The binder covers an exposed beta strand and the side of a neighbouring helix on its target, UCP014873, a membrane protein of unknown function from Ktedonobacter. The strand offers backbone hydrogen bonds and a mix of nonpolar and glutamine side chains, while the helix adds charged groups. Every structure and every effect on binding described here is computed rather than measured.

Target sequence: MAESRLIALVFDGEQEAEQLWLRTQELQRSGLIPPGDAAIVIIRLDGQVIVQQVVDPTDGDAFNAQTWEYVIKTLLSGWGEGIDDWFVQQVKQHLLPGTSALFLLVDPSKAQEVVHALRGYPGKRFYSVLSTEDKARIRAAAGQA

Starting binder, a 74-residue minibinder: NEEEEKEEKLKKEIFKVLKEIYPNLKDPKIIKKGENFRLSYAAIEGGYGPHHIYLTQNLKSLLETLKEKRKELQ

Predicted starting complex, target first:
């Protein structure tokens, strides 16, 4: 398992993260950007939290649904194992009722390509690095052996 | 009691709406912990499907969210 760039794209509406994910999938299927792990979070106006694990974890290094749920819950509580403190603070400040976010884990060598391909979208963007060891600790804390 | 009966009615309707959205869904489950409900399921499509987790304090709000999703997918 190689290190990853953790990217959050946070939108002021409940629908935009799903729309961006559909576009991201199109780019991945067309070979225009590389594959990577992803999750969608929607915070409804009434405070309901929806987490969608959208990448099949059976191919190795992807987080399963319980791990993404753990990561999202800790970020919303103001902390994150192995995650840059600035990233945690920014996600908590912006991922509010009535918003959504797309989270991406991408190969560091491809992160600029992914960010560039998505630059036309209006969301706020935050970045952190997760080492192989950080990802392992996160999985263990979430119960993903 | 009356509250438990309302909860069970809402859970049954939630599962009914989920099945209408995803006829092949796998492992639908609602767990209550304190004041929080956690719905989880895998929306099976071609052997794998997205896993959805909903966290809410209000099953009625969850049901309405799923009805909106059903309407979007008509």
């Amino acid at each position: 398992m190689a290190e990853s760039r953790l990217i959050a794209l946070v939108f002021d509406g409940e629908q935009e993260a799903e729309q961006l994910w559909l576009r991201t999938q199109e780019l991945q299927r067309s070979g225009l950007i590389p594959p990577g792990d992803a999750a969608i979070v929607i915070i409804r106006l009434d405070g309901q939290v929806i987490v969608q694990q959208v990448v099949d974890p059976t191919d190795g290094d992807a987080f399963n649904a319980q791990t993404w749920e753990y990561v999202i819950k800790t970020l919303l509580s103001g902390w994150g194992e192995g995650i840059d403190d600035w990233f945690v603070q920014q996600v908590k400040q912006h991922l509010l009722p009535g918003t959504s976010a797309l989270f991406l884990l991408v190969d560091p060598s491809k992160a600029q390509e992914v960010v560039h391909a998505l630059r036309g979208y209006p969301g706020k963007r935050f970045y952190s690095v997760l080492s192989t060891e950080d990802k392992a600790r996160i999985r263990a804390a979430a119960g993903q052996a | 009691n009356e509250e438990e009966e309302k909860e069970e009615k809402l859970k049954k309707e939630i599962f009914k709406v989920l099945k209408e959205i995803y006829p092949n869904l796998k492992d639908p489950k609602i767990i209550k912990k304190g004041e929080n409900f956690r719905l989880s399921y895998a929306a099976i499509e071609g052997g794998y499907g997205p896993h959805h987790i909903y966290l809410t304090q209000n099953l009625k709000s969850l049901l309405e969210t799923l009805k909106e999703k059903r309407k979007e997918l008509q």

The binder lays its third strand alongside the target's strand, so that binder H51, I53 and L55 form backbone hydrogen bonds with target Q53, V51 and V49, respectively. The same binder residues rest against the target helix carrying A65, E69 and K73. Nearby, the binder's second helix makes polar contacts with target R44, D46 and Q48.

Each candidate is made from the current lead, which at first is the starting design, and is compared with it. Mutations always refer to the binder.

## Candidate 1: I53Q

Binder I53 sits in the middle of the pairing strand, bonded to the backbone of target V51 and packed against target A65 and E69. With glutamine here, predicted affinity decreases sharply, and the mutation is dropped.

The modelling finds no reliable placement for this candidate, so there are no new contacts to inspect. Isoleucine is nonpolar and branched at its beta carbon, which suits a strand. A longer, flexible, polar side chain probably supports both the strand and its packing less well.

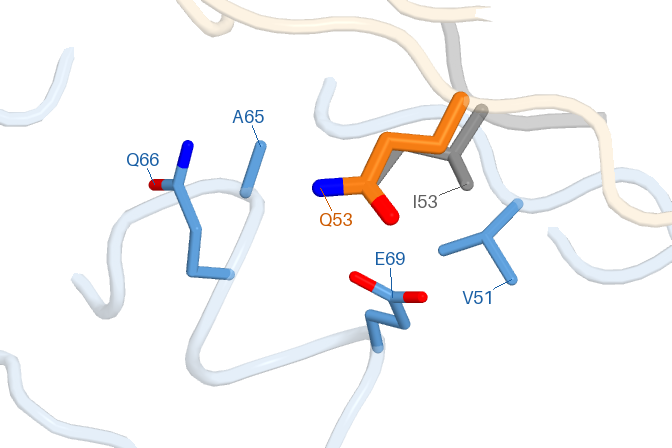
I53Q laid onto the earlier pose near target V51, A65, Q66 and E69, with the old side chain in gray, the new one in orange and target residues in blue. Throughout, dashed lines are the polar contacts of just the one model drawn; the text goes by what most predictions agree on, which may be fewer bonds.

## Candidate 2: R38E and L55K

R38, on the binder's second strand, forms a salt bridge with target E69, while binder L55 lies against target V49 and K73. The candidate underperforms in silico by a wide margin, leaving the starting design as the current lead.

No dependable complex emerges. Charge repulsion is a plausible cause, since the mutations would put a glutamate near target E69 and a lysine near target K73. Their separate effects are unknown.

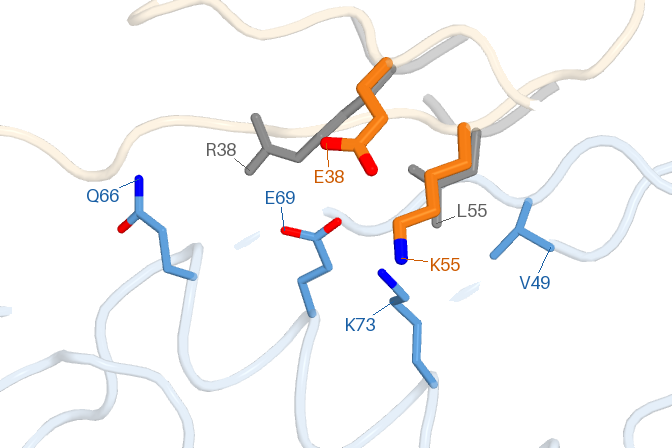
L55K and R38E laid onto the earlier pose, with target V49, Q66, E69 and K73.

## Candidate 3: P50V, H52N and L55Y

All three mutations lie on the pairing strand. Binder P50 only grazes target Q53, H52 rests on target Q52, and L55 touches target V49 and K73. Predicted binding is improved, and this candidate becomes the current lead.

V50 and N52 both pack against target Q52, and N52 also hydrogen-bonds to it. Y55 keeps the leucine's contacts and reaches target E69, adding packing and a hydrogen bond. Binder G49 now pairs with the backbone of target V55, and binder Y48 shifts from target D56 to V54. There are apparent costs too: binder R38 and I53 lose some packing, and binder K33 approaches the like-charged target K73.

Proline has no backbone NH and fits poorly in a regular strand, so its removal may let the pairing extend. The new side-chain hydrogen bonds could matter as much, and the credit belongs to the group.

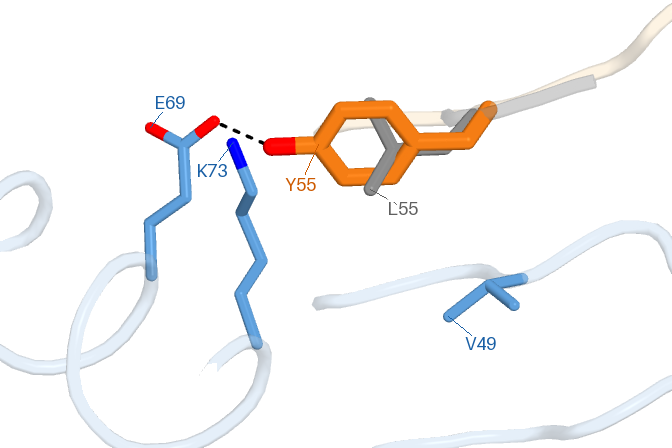
L55Y with target V49, E69 and K73.

## Candidate 4: R38G and I53T

Both binder residues contact target E69, R38 through a salt bridge and I53 through packing. The predicted effect is negative, and neither mutation is kept.

G38 makes no lasting contact. T53 preserves the backbone pairing and hydrogen-bonds to target E69, but binder N52 loses its hydrogen bond to target Q52, and binder Y55 its packing on target K73. The added polar contact apparently cannot make up for what is lost. Glycine may also loosen the binder's second strand.

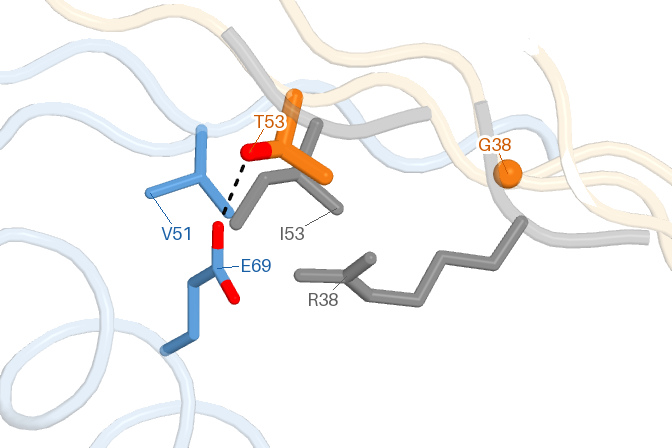
I53T and R38G with target V51 and E69.

## Candidate 5: Y48R, V50P and Y55L

In the current lead, binder Y48 packs against target Q25 and V54 and hydrogen-bonds to target R29. Binder V50 touches target Q52, and Y55 spans target V49, E69 and K73. With arginine at 48 and the starting residues back at 50 and 55, predicted affinity is lower, so the current lead stands.

R48 and P50 merely brush the target, L55 does not reach target E69, and the backbone bond between binder G49 and target V55 disappears. This fits the idea that proline shortens the pairing, although the loss cannot be assigned to any one mutation.

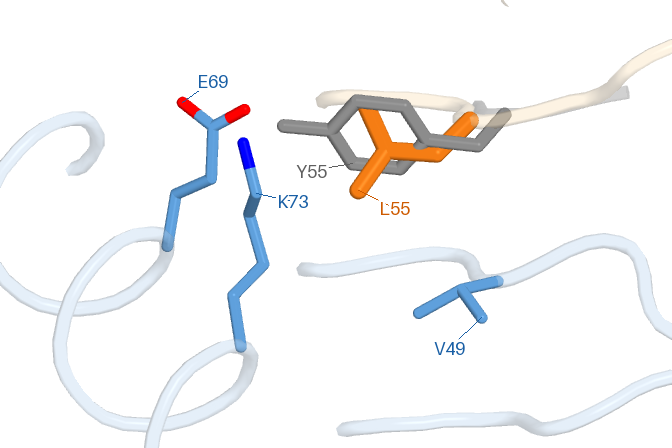
Y55L with target V49, E69 and K73.

## Candidate 6: Y48S, L62Y and K69P

Binder Y48 contacts target Q25, R29 and V54. On the binder's second helix, L62 lightly touches target Q48, and K69 has no regular partner. Predicted binding is greatly reduced, and the candidate is set aside.

Its position on the target is too uncertain to read. Proline may disrupt the helix, tyrosine may crowd position 62, and serine offers little packing surface. Any of these could contribute.

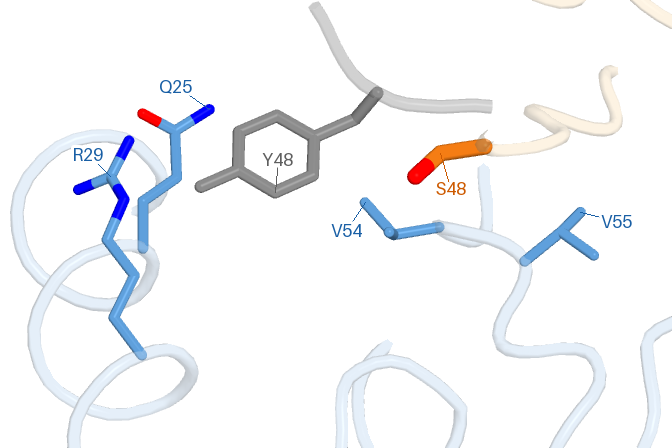
Y48S laid onto the earlier pose, with target Q25, R29, V54 and V55.

## Candidate 7: Y54F, T56L and K69V

Toward the end of the pairing strand, binder Y54 rests on target I50 and T56 on target Q48. Binder K69 makes no consistent contact. Together the mutations have a strongly negative predicted effect and are discarded.

With no trustworthy pose, contacts cannot explain the result. Each mutation removes a polar group, and valine is a poor helix former, so the binder's own fold may suffer.

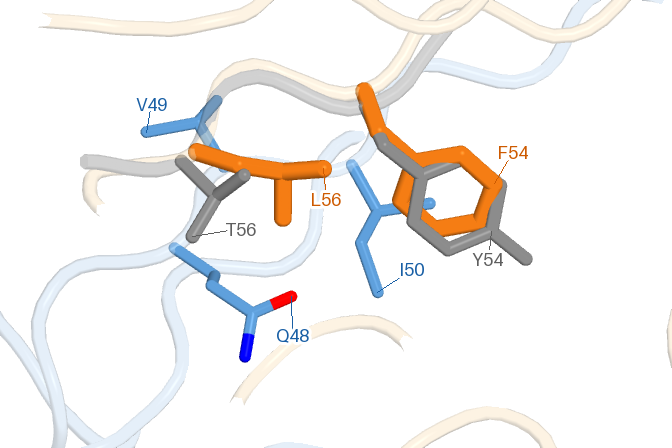
Y54F and T56L laid onto the earlier pose, with target Q48, V49 and I50.

## Candidate 8: Y55L, T65V and E68Y

Binder Y55 pairs with target V49 and hydrogen-bonds to target E69. On the binder's second helix, T65 hydrogen-bonds to target R44 and Q48, and E68 forms a salt bridge with that same arginine. This candidate underperforms in silico and is not carried forward.

The binder docks differently. L55 now pairs with target V51 and packs against target A65 and E69, much as binder I53 does in the starting design. V65 meets target I42, R44 and I50, and Y68 meets target Q15. Polar contacts need specific partners, so the ones removed here may help hold the strands in register.

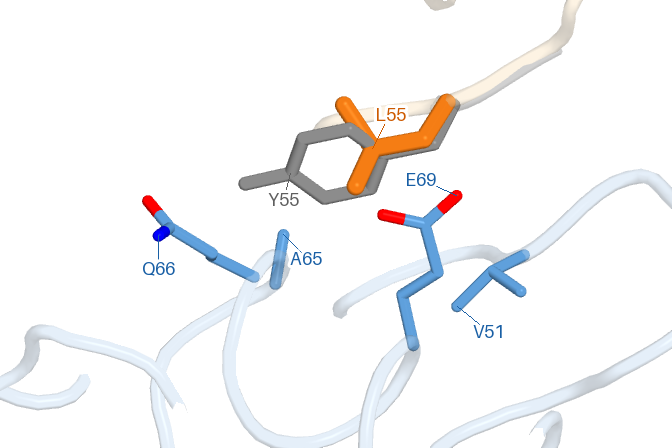
Y55L, with the old binder laid onto the new pose beside target V51, A65, Q66 and E69.

## Candidate 9: G49L

Binder G49, near the start of the pairing strand, forms a backbone hydrogen bond with target V55 but has no side chain to pack. With leucine, predicted affinity increases, making this the current lead.

L49 keeps the backbone bond and adds nonpolar contact with target V55, while binder N52 loses its packing on target Q52. Here a single mutation accounts for the gain. Leucine probably helps by covering the valine and by making the strand less flexible.

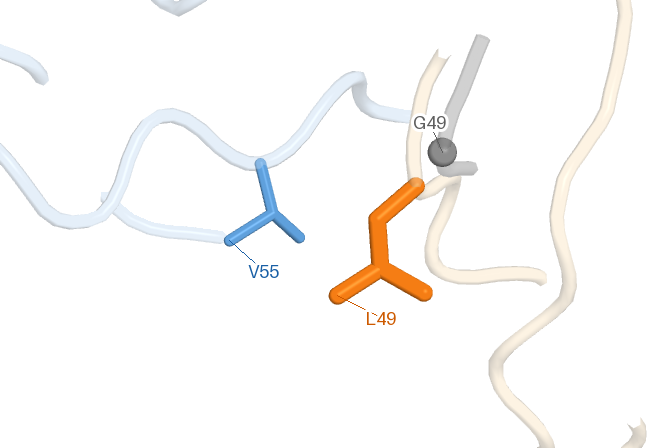
G49L with target V55.

## Candidate 10: G46R and Y48R

Binder G46 sits in the loop before the pairing strand and has no stable contact with the target. In the current lead, binder Y48 lies against target P35 and V54. The pair outperforms in silico, and both mutations enter the current lead.

R46 reaches another target helix, forming a salt bridge with E18 and packing against L22. R48 hydrogen-bonds to target Q28 and still touches target V54, which binder V50 now contacts too. Binder E45 gains a hydrogen bond to target Q52, though it also nears the like-charged target E18.

Arginine may suit this region because its long stem can pack while its tip finds a polar partner. Y48R is also part of candidate 5, so its own contribution remains unresolved.

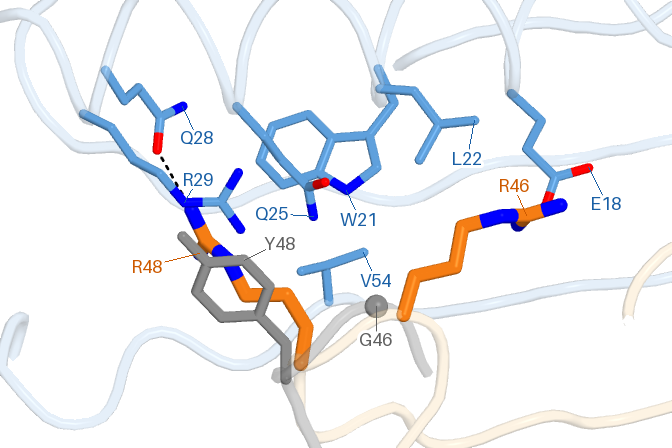
Y48R and G46R with target E18, W21, L22, Q25, Q28, R29 and V54.

## Candidate 11: H51I

Binder H51 pairs with the backbone of target Q53 and leans on target A65. Isoleucine here lowers predicted affinity, so the histidine stays.

I51 retains those contacts and adds packing on target V55. However, binder E45 and V50 both lose contact with target Q52, even as E45 moves clear of target E18. The branched side chain may shift its neighbours, but these mixed changes give no firm explanation.

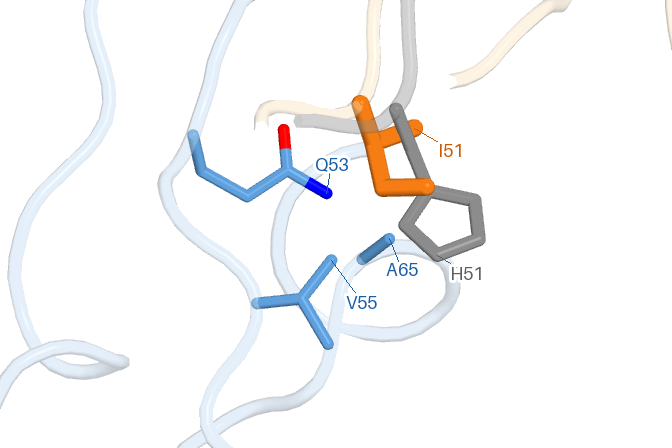
H51I with target Q53, V55 and A65.

## Candidate 12: S61A

S61, on the binder's second helix, only skims target D46 and Q48 in the current lead. Predicted binding is essentially unchanged with alanine, and the mutation is not adopted.

A61 makes a backbone hydrogen bond to target Q48, while binder T65 stops packing against that residue. The changes may offset each other, and the serine hydroxyl seems dispensable.

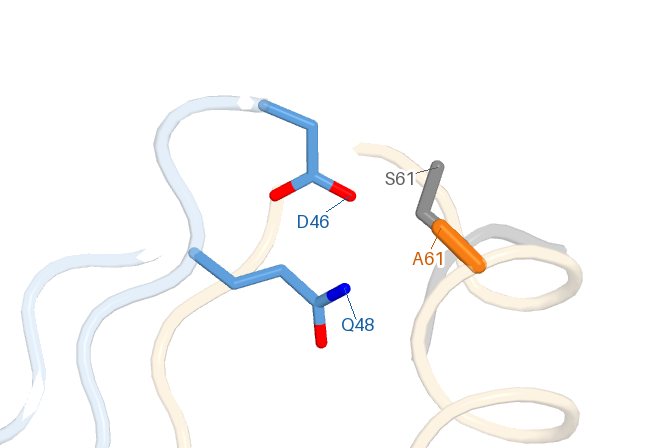
S61A with target D46 and Q48.

## Candidate 13: K11M, K26R and S61A

Binder K11, in the first helix, and K26, in a loop, have no persistent target contacts, and S61 sits at the fringe of target D46 and Q48. The predicted effect is about neutral, so the current lead is retained.

M11 and R26 do not engage the target either. The exchange of contacts at target Q48 recurs, and binder R48 gains packing on target W21, apparently too little to matter.

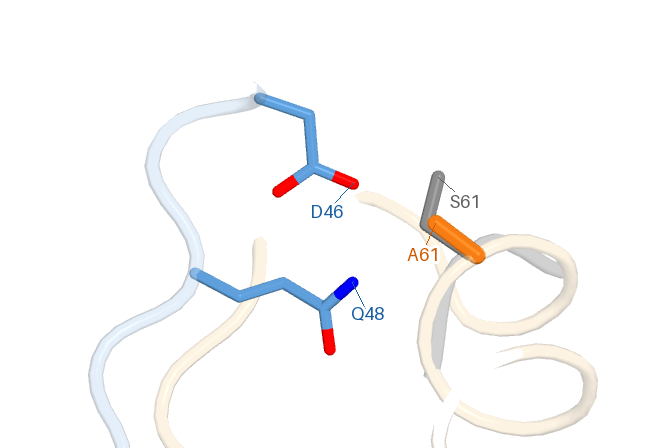
S61A beside target D46 and Q48.

## Candidate 14: E2K and S61A

This candidate reverses the charge of binder E2, a first-helix residue without a target partner, and again replaces the lightly touching S61. Predicted affinity stays about level, and neither mutation is kept.

K2 finds no partner, and A61 again bonds to target Q48 through its backbone. Charge probably matters little at a position outside the interface.

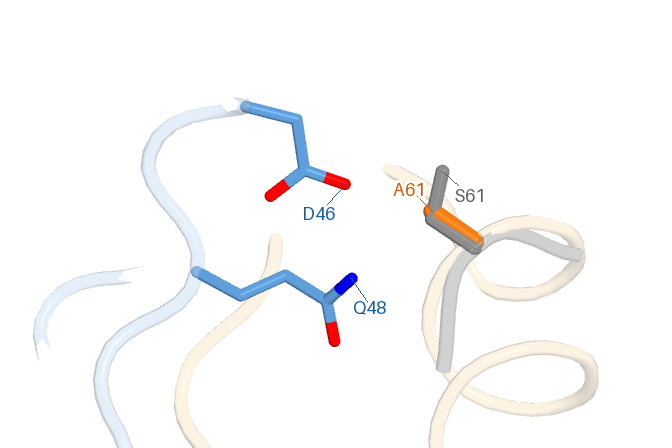
S61A near target D46 and Q48.

## Candidate 15: P23K

Binder P23 lies in a loop away from the target. The lysine variant performs about equally in silico, and the current lead stays.

K23 is also out of reach. Unlike position 50, this site takes no part in pairing with the target, which may be why removing its proline does so little.

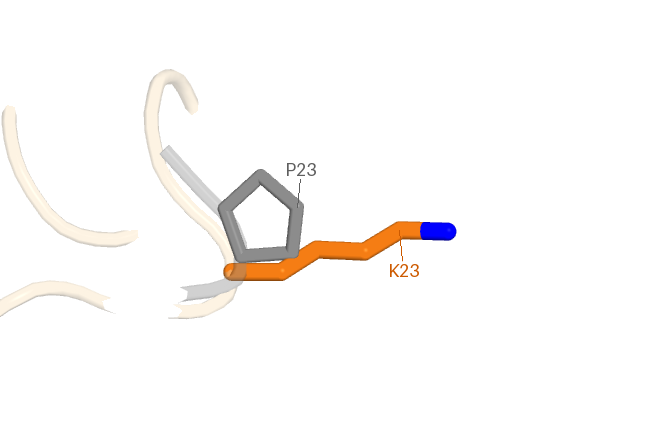
P23K, with no target residue close enough to be drawn.

## Candidate 16: E3Q and S61A

Binder E3, in the first helix, makes no sustained target contact, while S61 grazes target D46 and Q48. Predicted binding is roughly unchanged, and the mutations are left out.

Q3 stays unengaged. Once more, A61 gains a backbone bond to target Q48 as binder T65 loses packing there, suggesting that serine and alanine serve about equally well.

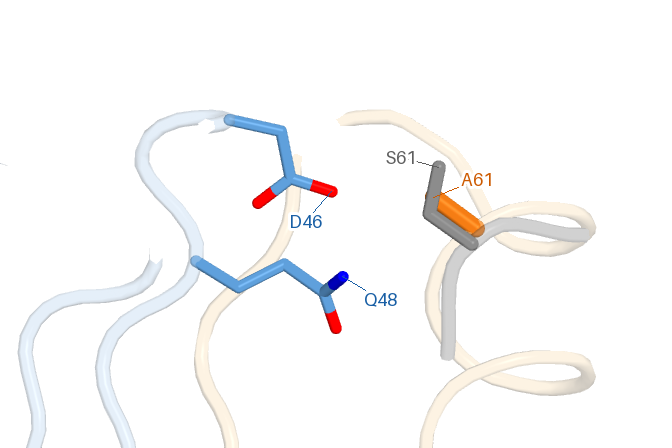
S61A alongside target D46 and Q48.

## The final design and what the target wants

The best design overall is candidate 10, whose predicted affinity is far higher than that of the starting design and whose interface is modelled with confidence. It carries G46R, Y48R, G49L, P50V, H52N and L55Y.

Final sequence: NEEEEKEEKLKKEIFKVLKEIYPNLKDPKIIKKGENFRLSYAAIERGRLVHNIYYTQNLKSLLETLKEKRKELQ

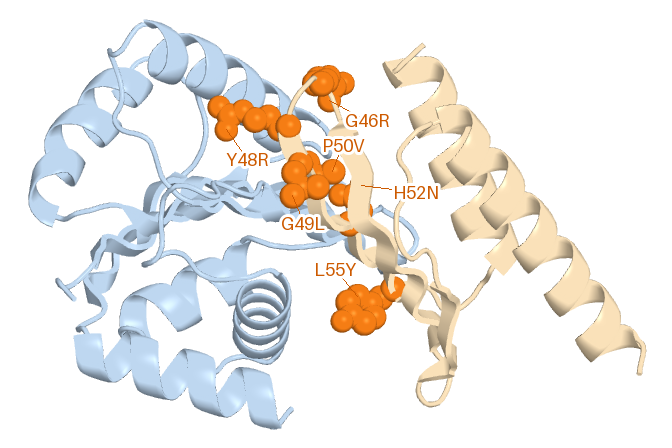
The whole final complex, with the target in pale blue, the binder in pale orange and the side chains that differ from the start as orange spheres.

The predictions favor a regular binder strand whose positions 49, 51, 53 and 55 pair with the backbone of target V55, Q53, V51 and V49. Single mutations give the clearest preferences: nonpolar leucine over glycine at 49, histidine over isoleucine at 51, and branched, nonpolar isoleucine over glutamine at 53. Valine at 50, asparagine at 52 and tyrosine at 55 are favored as a group, combining packing with hydrogen bonds to target Q52 and E69.

Around that strand, the favored designs match the target's polar groups. Binder R38 meets target E69, arginines at 46 and 48 reach target E18 and Q28, and binder T65 and E68 hold target R44. In the final model, binder K69 also forms a salt bridge with target E18, although binder E45 and E72 lie close to that same negative charge.

The predictions argue against a polar residue at 53. Less certainly, since these mutations come in combinations, they also disfavor proline in the pairing strand or second helix, like charges at 38 and 55 facing target E69 and K73, and wholesale replacement of polar interface residues with nonpolar ones. The mutations tried at binder positions 2, 3, 11, 23, 26 and 61 leave predicted binding about the same.